Target, an acetyltransferase of the GNAT family from Bacillaceae (possibly one domain of it): MLKKEGKEIQAYAYFEVNPDIAEASLEYIGVAKAWRNSGLGTKMLKEAVTEMFSFPTIKEIKLVVQYSNGPANHIYFKTGFKQQDRLISYVLKR
Starting design, a nanobody (VHH) of 125 residues: EVQLVESGGGLVQPGGSLRLSCAASGFDVSDDFMAWFRQAPGKEREGVSGISPRGGSTYYADSVKGRFTISSDNAKNTVYLQMNSLRPEDTAVYYCARGSWITISGHLLLTYDYWGKGTLVTVSS

GNAT enzymes transfer an acetyl group from acetyl-CoA to their substrates. The site discussed here combined a strand, E8 to F15, with the neighbouring helix residues L40, K43, M44, E47, A48 and E51. Loop residues K3, G6, K7 and R36 to G39 lay at its edges, as did A34 and W35. It therefore offered an exposed strand edge, greasy patches around L40 and M44, and charges of both signs. Numbering is sequential along each chain, not an antibody scheme. Structures and outcomes alike were computed, never measured, so every effect below is a plausible but untested prediction. Each mutant was built on the best design so far, called the parent.

The first mutant carried L109A, in CDR3. Predicted affinity after L109A stood above that of the parent, and the mutation was kept. The starting design had no reliable modelled placement on the target, so there were no old contacts to compare. In the mutant, A109 sat lightly against the target's A11, Y12 and M44. The smaller side chain may have relieved crowding in the loop, though this is only an inference.

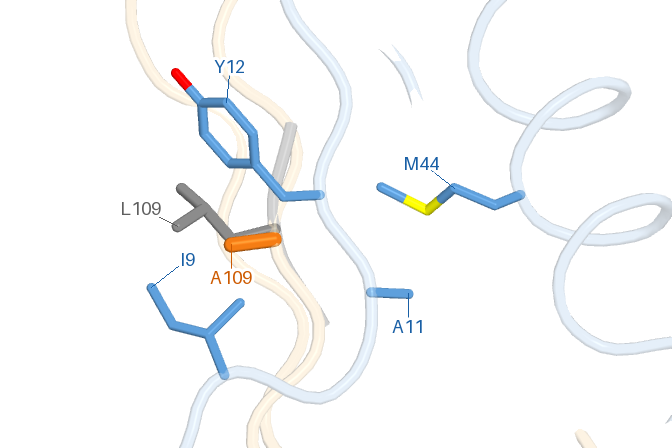
Close-up of L109A, old side chain gray and new one orange, with target residues I9, A11, Y12 and M44 in blue. Throughout, dashed lines are the polar contacts of just the one model drawn; the text counts only contacts that most of the models share.

The next mutant combined G50A in CDR2 with G106F and D113Y in CDR3. What the three produced, where the target was concerned, was far weaker predicted binding, so the parent stayed. In the parent, G50 lightly touched the target's W35, the backbone of G106 hydrogen-bonded to that of F15, and D113 lay near K4 and K7. The mutant gave no reliable placement, so its new contacts could not be read. Replacing D113 took a negative charge away from two lysines, which may have contributed, but the three effects cannot be separated.

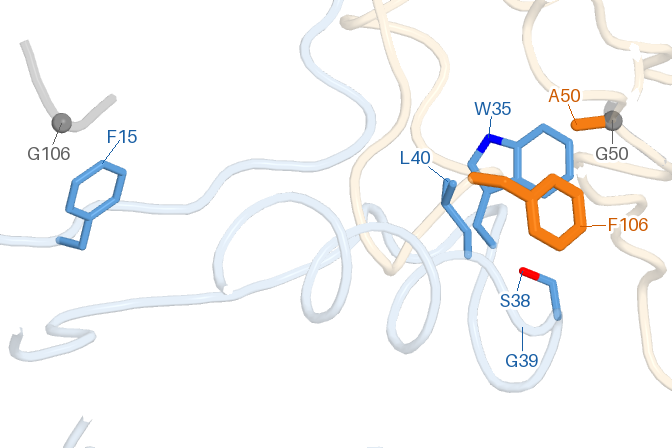
G106F and G50A, laid onto the earlier design's pose, near target residues F15, W35, S38, G39 and L40.

G55D and S57D, both in CDR2, were then tried with T111L in CDR3. As a variant of the parent, this mutant was a stronger predicted binder of the target, and all three mutations were kept. G55 had made no steady contact, whereas D55 formed a salt bridge with the target's K43. S57 had brushed K43, but D57 held no steady contact. L111 kept T111's contacts with E8 and I9 and added K7. Elsewhere, Y59 gained S38, A109 gained I9 and W115 gained a hydrogen bond to the backbone of G6, while F37 lost W35. The new opposite-charge pair at K43 probably helped, but the mutations were not tested apart.

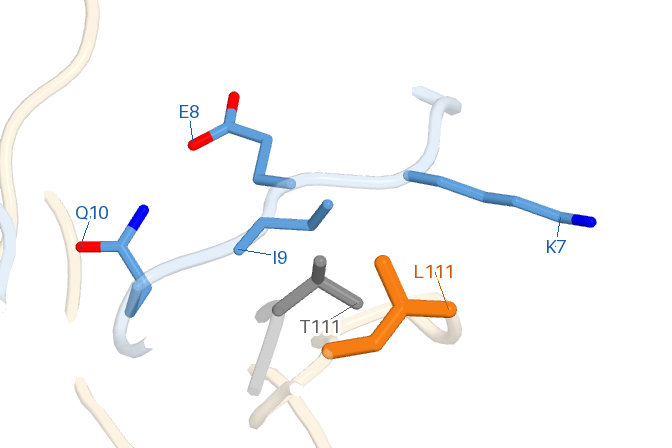
T111L beside target residues K7, E8, I9 and Q10.

S52G and D55L in CDR2 came with L108A in CDR3. Annotation for the binder: the three together made it bind the target far worse, by prediction, and they were dropped. S52 had only light contact with K43, but D55 held its salt bridge there. L108 nestled against the target's M44, E47 and A48, and its backbone hydrogen-bonded to that of A13. No reliable placement survived. D55L removed a charge that suited K43, and L108A removed greasy surface; either loss could have mattered, and the mutant does not say which.

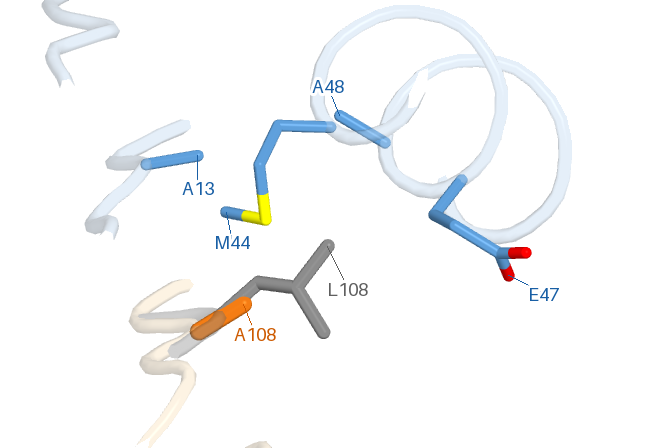
L108A with target residues A13, M44, E47 and A48.

H107L changed a single CDR3 residue. Effect on predicted affinity: strongly detrimental, so the parent stayed. H107 had hydrogen-bonded to the target's Y12 while lying against Y12 and Y14. L107 kept both tyrosine contacts but lost the hydrogen bond, and a new contact between F33 and L40 did not make up for it. The likely reason is that leucine, being nonpolar, could fill the space but not replace the polar interaction.

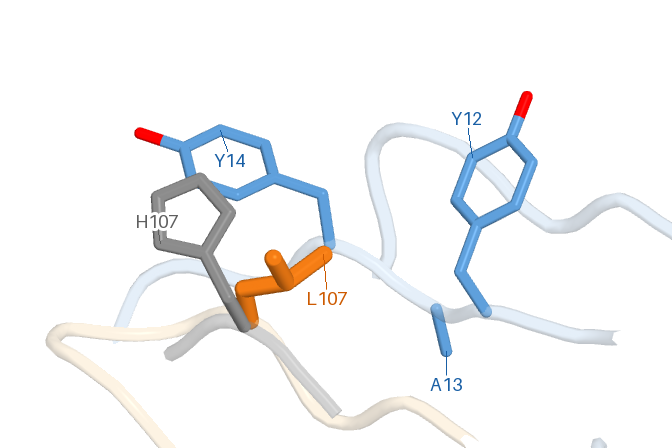
H107L with target residues Y12, A13 and Y14.

G106R returned to the CDR3 glycine facing the strand. The binder bearing G106R engaged the target far less tightly than the parent did, by prediction, and was not carried forward. R106 kept the backbone hydrogen bond with F15 and added side-chain contact with Y14 and F15. The whole placement shifted, however, and A109 lost I9 while L111 lost E8. The larger side chain may have forced that shift, costing more than its own contacts returned.

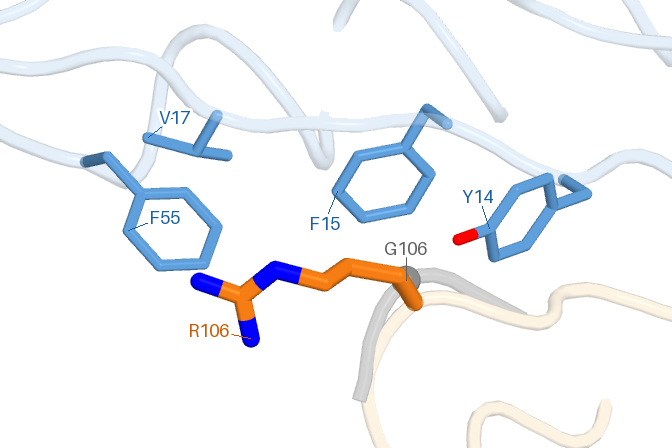
G106R with target residues Y14, F15, V17 and F55.

Y112F removed one hydroxyl group near the end of CDR3. Predicted affinity after Y112F stood above that of the parent, and the mutation was kept. Both Y112 and F112 lay against the target's Q10 and shared a backbone hydrogen bond with E8. The only gain was elsewhere, between F33 and L40. The direct contacts thus did not explain the improvement, although they showed that the hydroxyl had no recorded partner on the target.

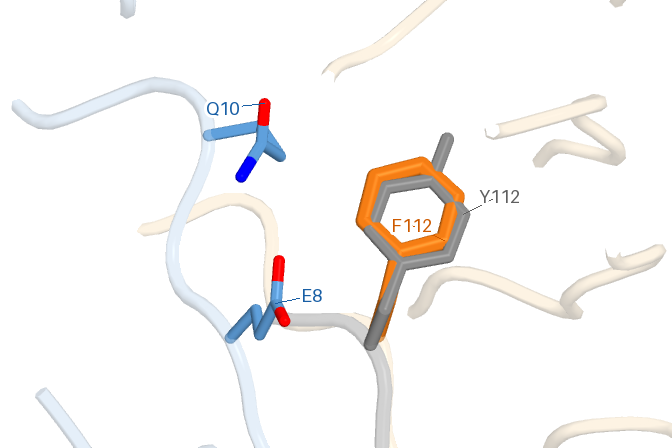
Y112F with target residues E8 and Q10.

T103A, G106W and F112R, all in CDR3, were combined next. What they produced, where the target was concerned, was far weaker predicted binding, and the parent stayed. T103 had rested against F15 and E51, but A103 only grazed E51. W106 kept the backbone hydrogen bond with F15 and reached F15, E16 and V17. R112 kept its contacts with E8 and Q10, and added a salt bridge with E8 and a hydrogen bond to the backbone of G6. L110 gained Q10, but A109 lost I9 and W115 lost both G6 and E8. New contacts, even a salt bridge, did not rescue the mutant, and no single mutation can be blamed.

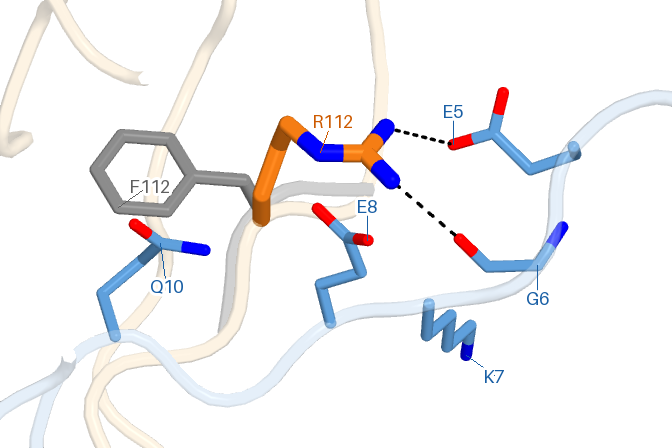
F112R with target residues E5, G6, K7, E8 and Q10.

S52E in CDR2 was joined by W101F and S105P in CDR3. As a variant of the parent, this mutant was about as effective a predicted binder, and was not carried forward. E52 formed a salt bridge with K43, where S52 had made only light contact, but D55 lost its own bridge to that lysine. F101 kept W101's contacts with K43, M44 and E47. P105 gave up a slight touch on Y14, and D62 gained a hydrogen bond to N37. One acid seems to have taken over from another at K43, which would fit the level result.

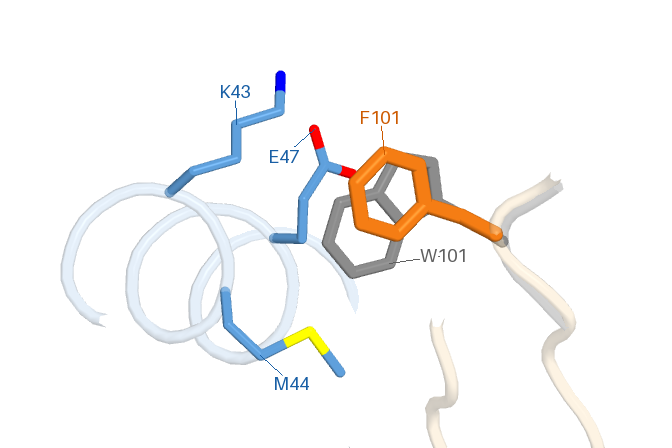
W101F with target residues K43, M44 and E47.

S52D then tested the shorter acid alone. Annotation for the binder: S52D made it bind the target about the same, by prediction, so the parent stayed. D52 formed a salt bridge with K43 but also lay close to the like-charged E47. The binder's R54 now bridged to E47 while sitting near K43, again a like charge. These attractions and repulsions may have roughly cancelled.

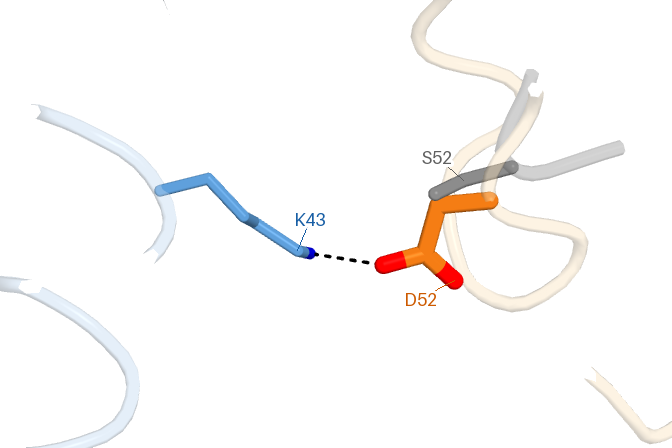
S52D with target residue K43.

S105L put a greasy side chain at a CDR3 position on the edge of the interface. Effect on predicted affinity: essentially none, and it was not kept. S105 and L105 alike made only slight contact with the target's Y14. With so little contact either way, the side chain probably had little to contribute.

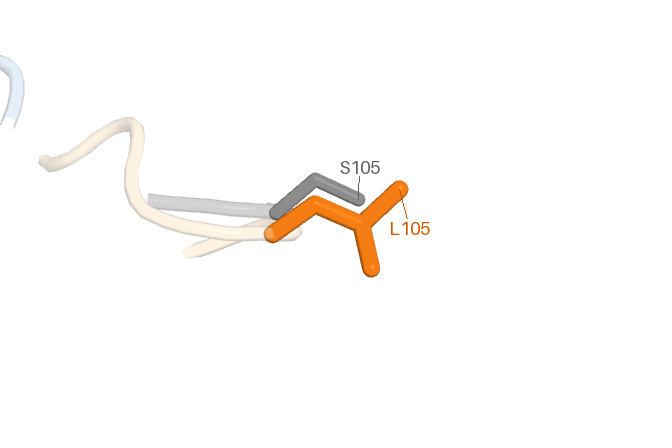
S105L, with no target residue close enough to be drawn.

G106N gave the same CDR3 glycine a medium-sized polar side chain. The binder bearing G106N engaged the target about as tightly as the parent did, by prediction, and the parent stayed. N106 kept the backbone hydrogen bond with F15 and added side-chain contact with that residue. The extra contact brought no clear benefit.

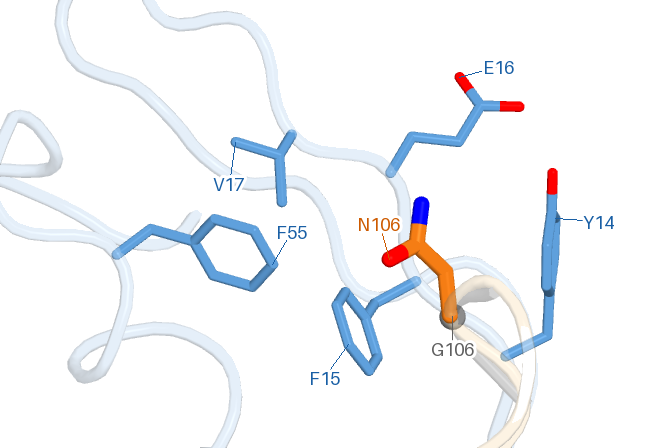
G106N with target residues Y14, F15, E16, V17 and F55.

G106S placed a smaller polar side chain there. Predicted affinity after G106S stood far below that of the parent, and the mutation was dropped. The parent's backbone hydrogen bond with F15 could not be traced, because the mutant had no reliable placement. Serine is smaller than the tolerated asparagine, so size alone does not explain the loss, and neither do the contacts.

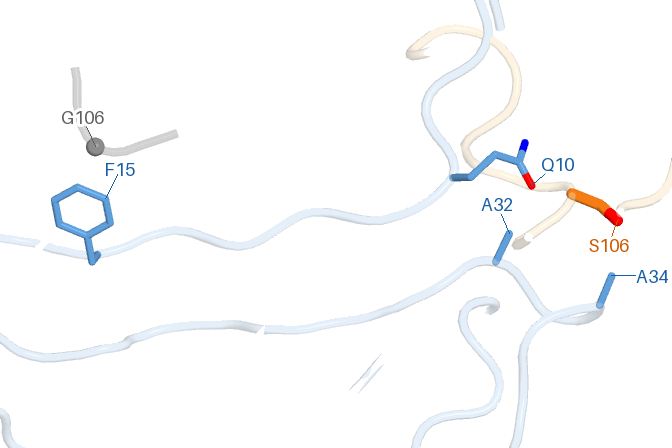
G106S, laid onto the earlier design's pose, near target residues Q10, F15, A32 and A34.

Y59L exchanged an aromatic CDR2 side chain for a smaller greasy one. What Y59L produced, where the target was concerned, was nearly unaltered predicted binding, and the parent stayed. Y59 had covered W35, S38, G39, L40 and K43; L59 kept only the last three. F33 lost L40 and K65 lost its hydrogen bond to the backbone of N37. In exchange, F37 reached W35, S52 hydrogen-bonded to K43, and the backbone of G47 paired with that of A34. These gains may have offset the losses.

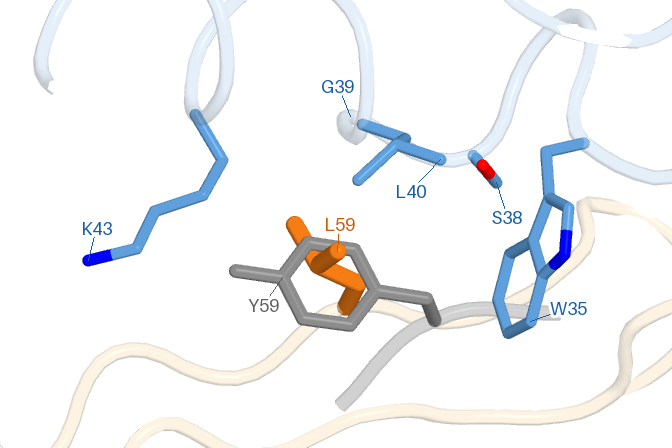
Y59L with target residues W35, S38, G39, L40 and K43.

L111E put a negative charge in CDR3, beside the target's K7 and E8. As a variant of the parent, it was about as effective a predicted binder, and was not kept. E111 held L111's contacts with K7 and I9 but lost E8. Attraction to K7 may have balanced the poorer fit beside the like-charged E8.

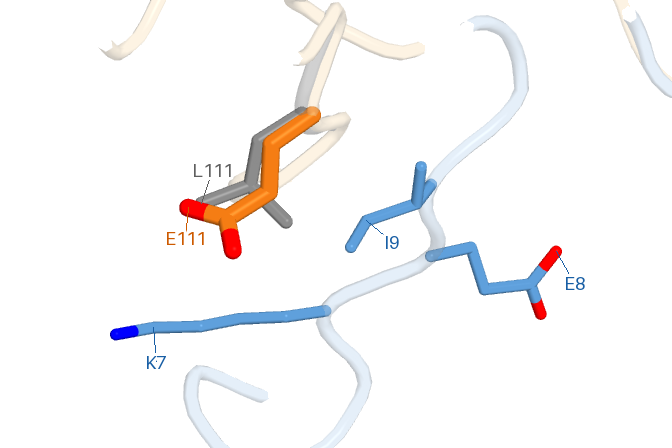
L111E with target residues K7, E8 and I9.

S52D and P53V in CDR2 were combined with W101F in CDR3. Annotation for the binder: together they made it bind the target better, by prediction, and all three were kept. D52 replaced a light touch with a salt bridge to K43, again near E47, and R54 again bridged to E47. R45 came close to the like-charged K3. Neither P53 nor V53 had a steady contact, and F101 kept all of W101's. S52D alone had been level, so the gain probably needed P53V, W101F or the combination; the contacts do not show which.

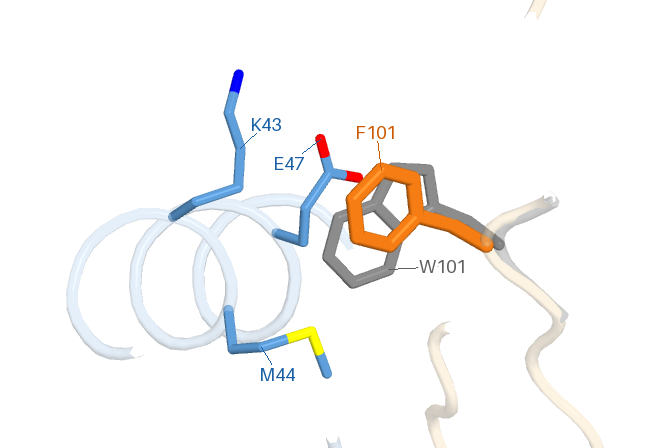
W101F with target residues K43, M44 and E47.

That last mutant was the best design of the run, predicted to bind far better than the start, with a confidently modelled interface. Its sequence: EVQLVESGGGLVQPGGSLRLSCAASGFDVSDDFMAWFRQAPGKEREGVSGIDVRDGDTYYADSVKGRFTISSDNAKNTVYLQMNSLRPEDTAVYYCARGSFITISGHLALLFDYWGKGTLVTVSS

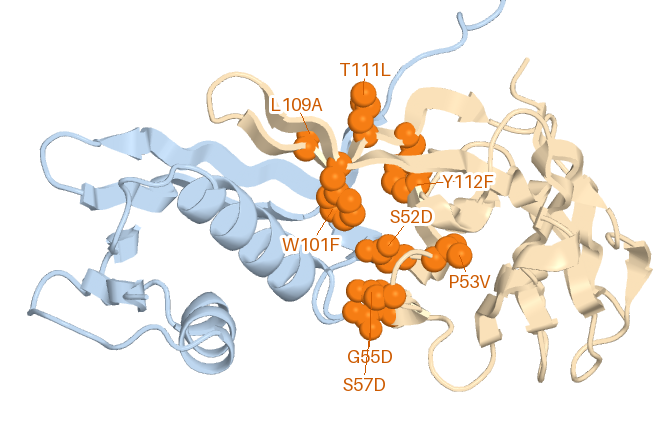
The whole complex, target pale blue and binder pale orange, with side chains that differ from the start shown as orange spheres.

For this target, the predictions favored a CDR3 laid along the strand from E8 to F15, with backbone hydrogen bonds from positions 106, 108, 110 and 112. Position 107 wanted a side chain that could both hydrogen-bond to Y12 and lie against the tyrosines; leucine managed only the second. A greasy residue at 108 suited the patch around M44 and A48, though its loss was tested only alongside others. Phenylalanine served at 112, while arginine there appeared only in a poor combination. At 101, phenylalanine kept tryptophan's contacts.

CDR2 was best kept acidic toward K43. D55 arrived with an improvement, and its removal came with a collapse, both times in company. In the final model D52, D55 and D57 all bridged to K43, but a second acid at 52 did not help by itself, and E47 nearby argued against piling on negative charge. Positions 59, 105 and 111 tolerated the single changes tried. Position 106 was the one to leave as glycine: asparagine was level, serine and arginine were far worse, and phenylalanine and tryptophan appeared only in failed combinations. Above all, added contacts were a poor guide when they displaced the rest of the loop.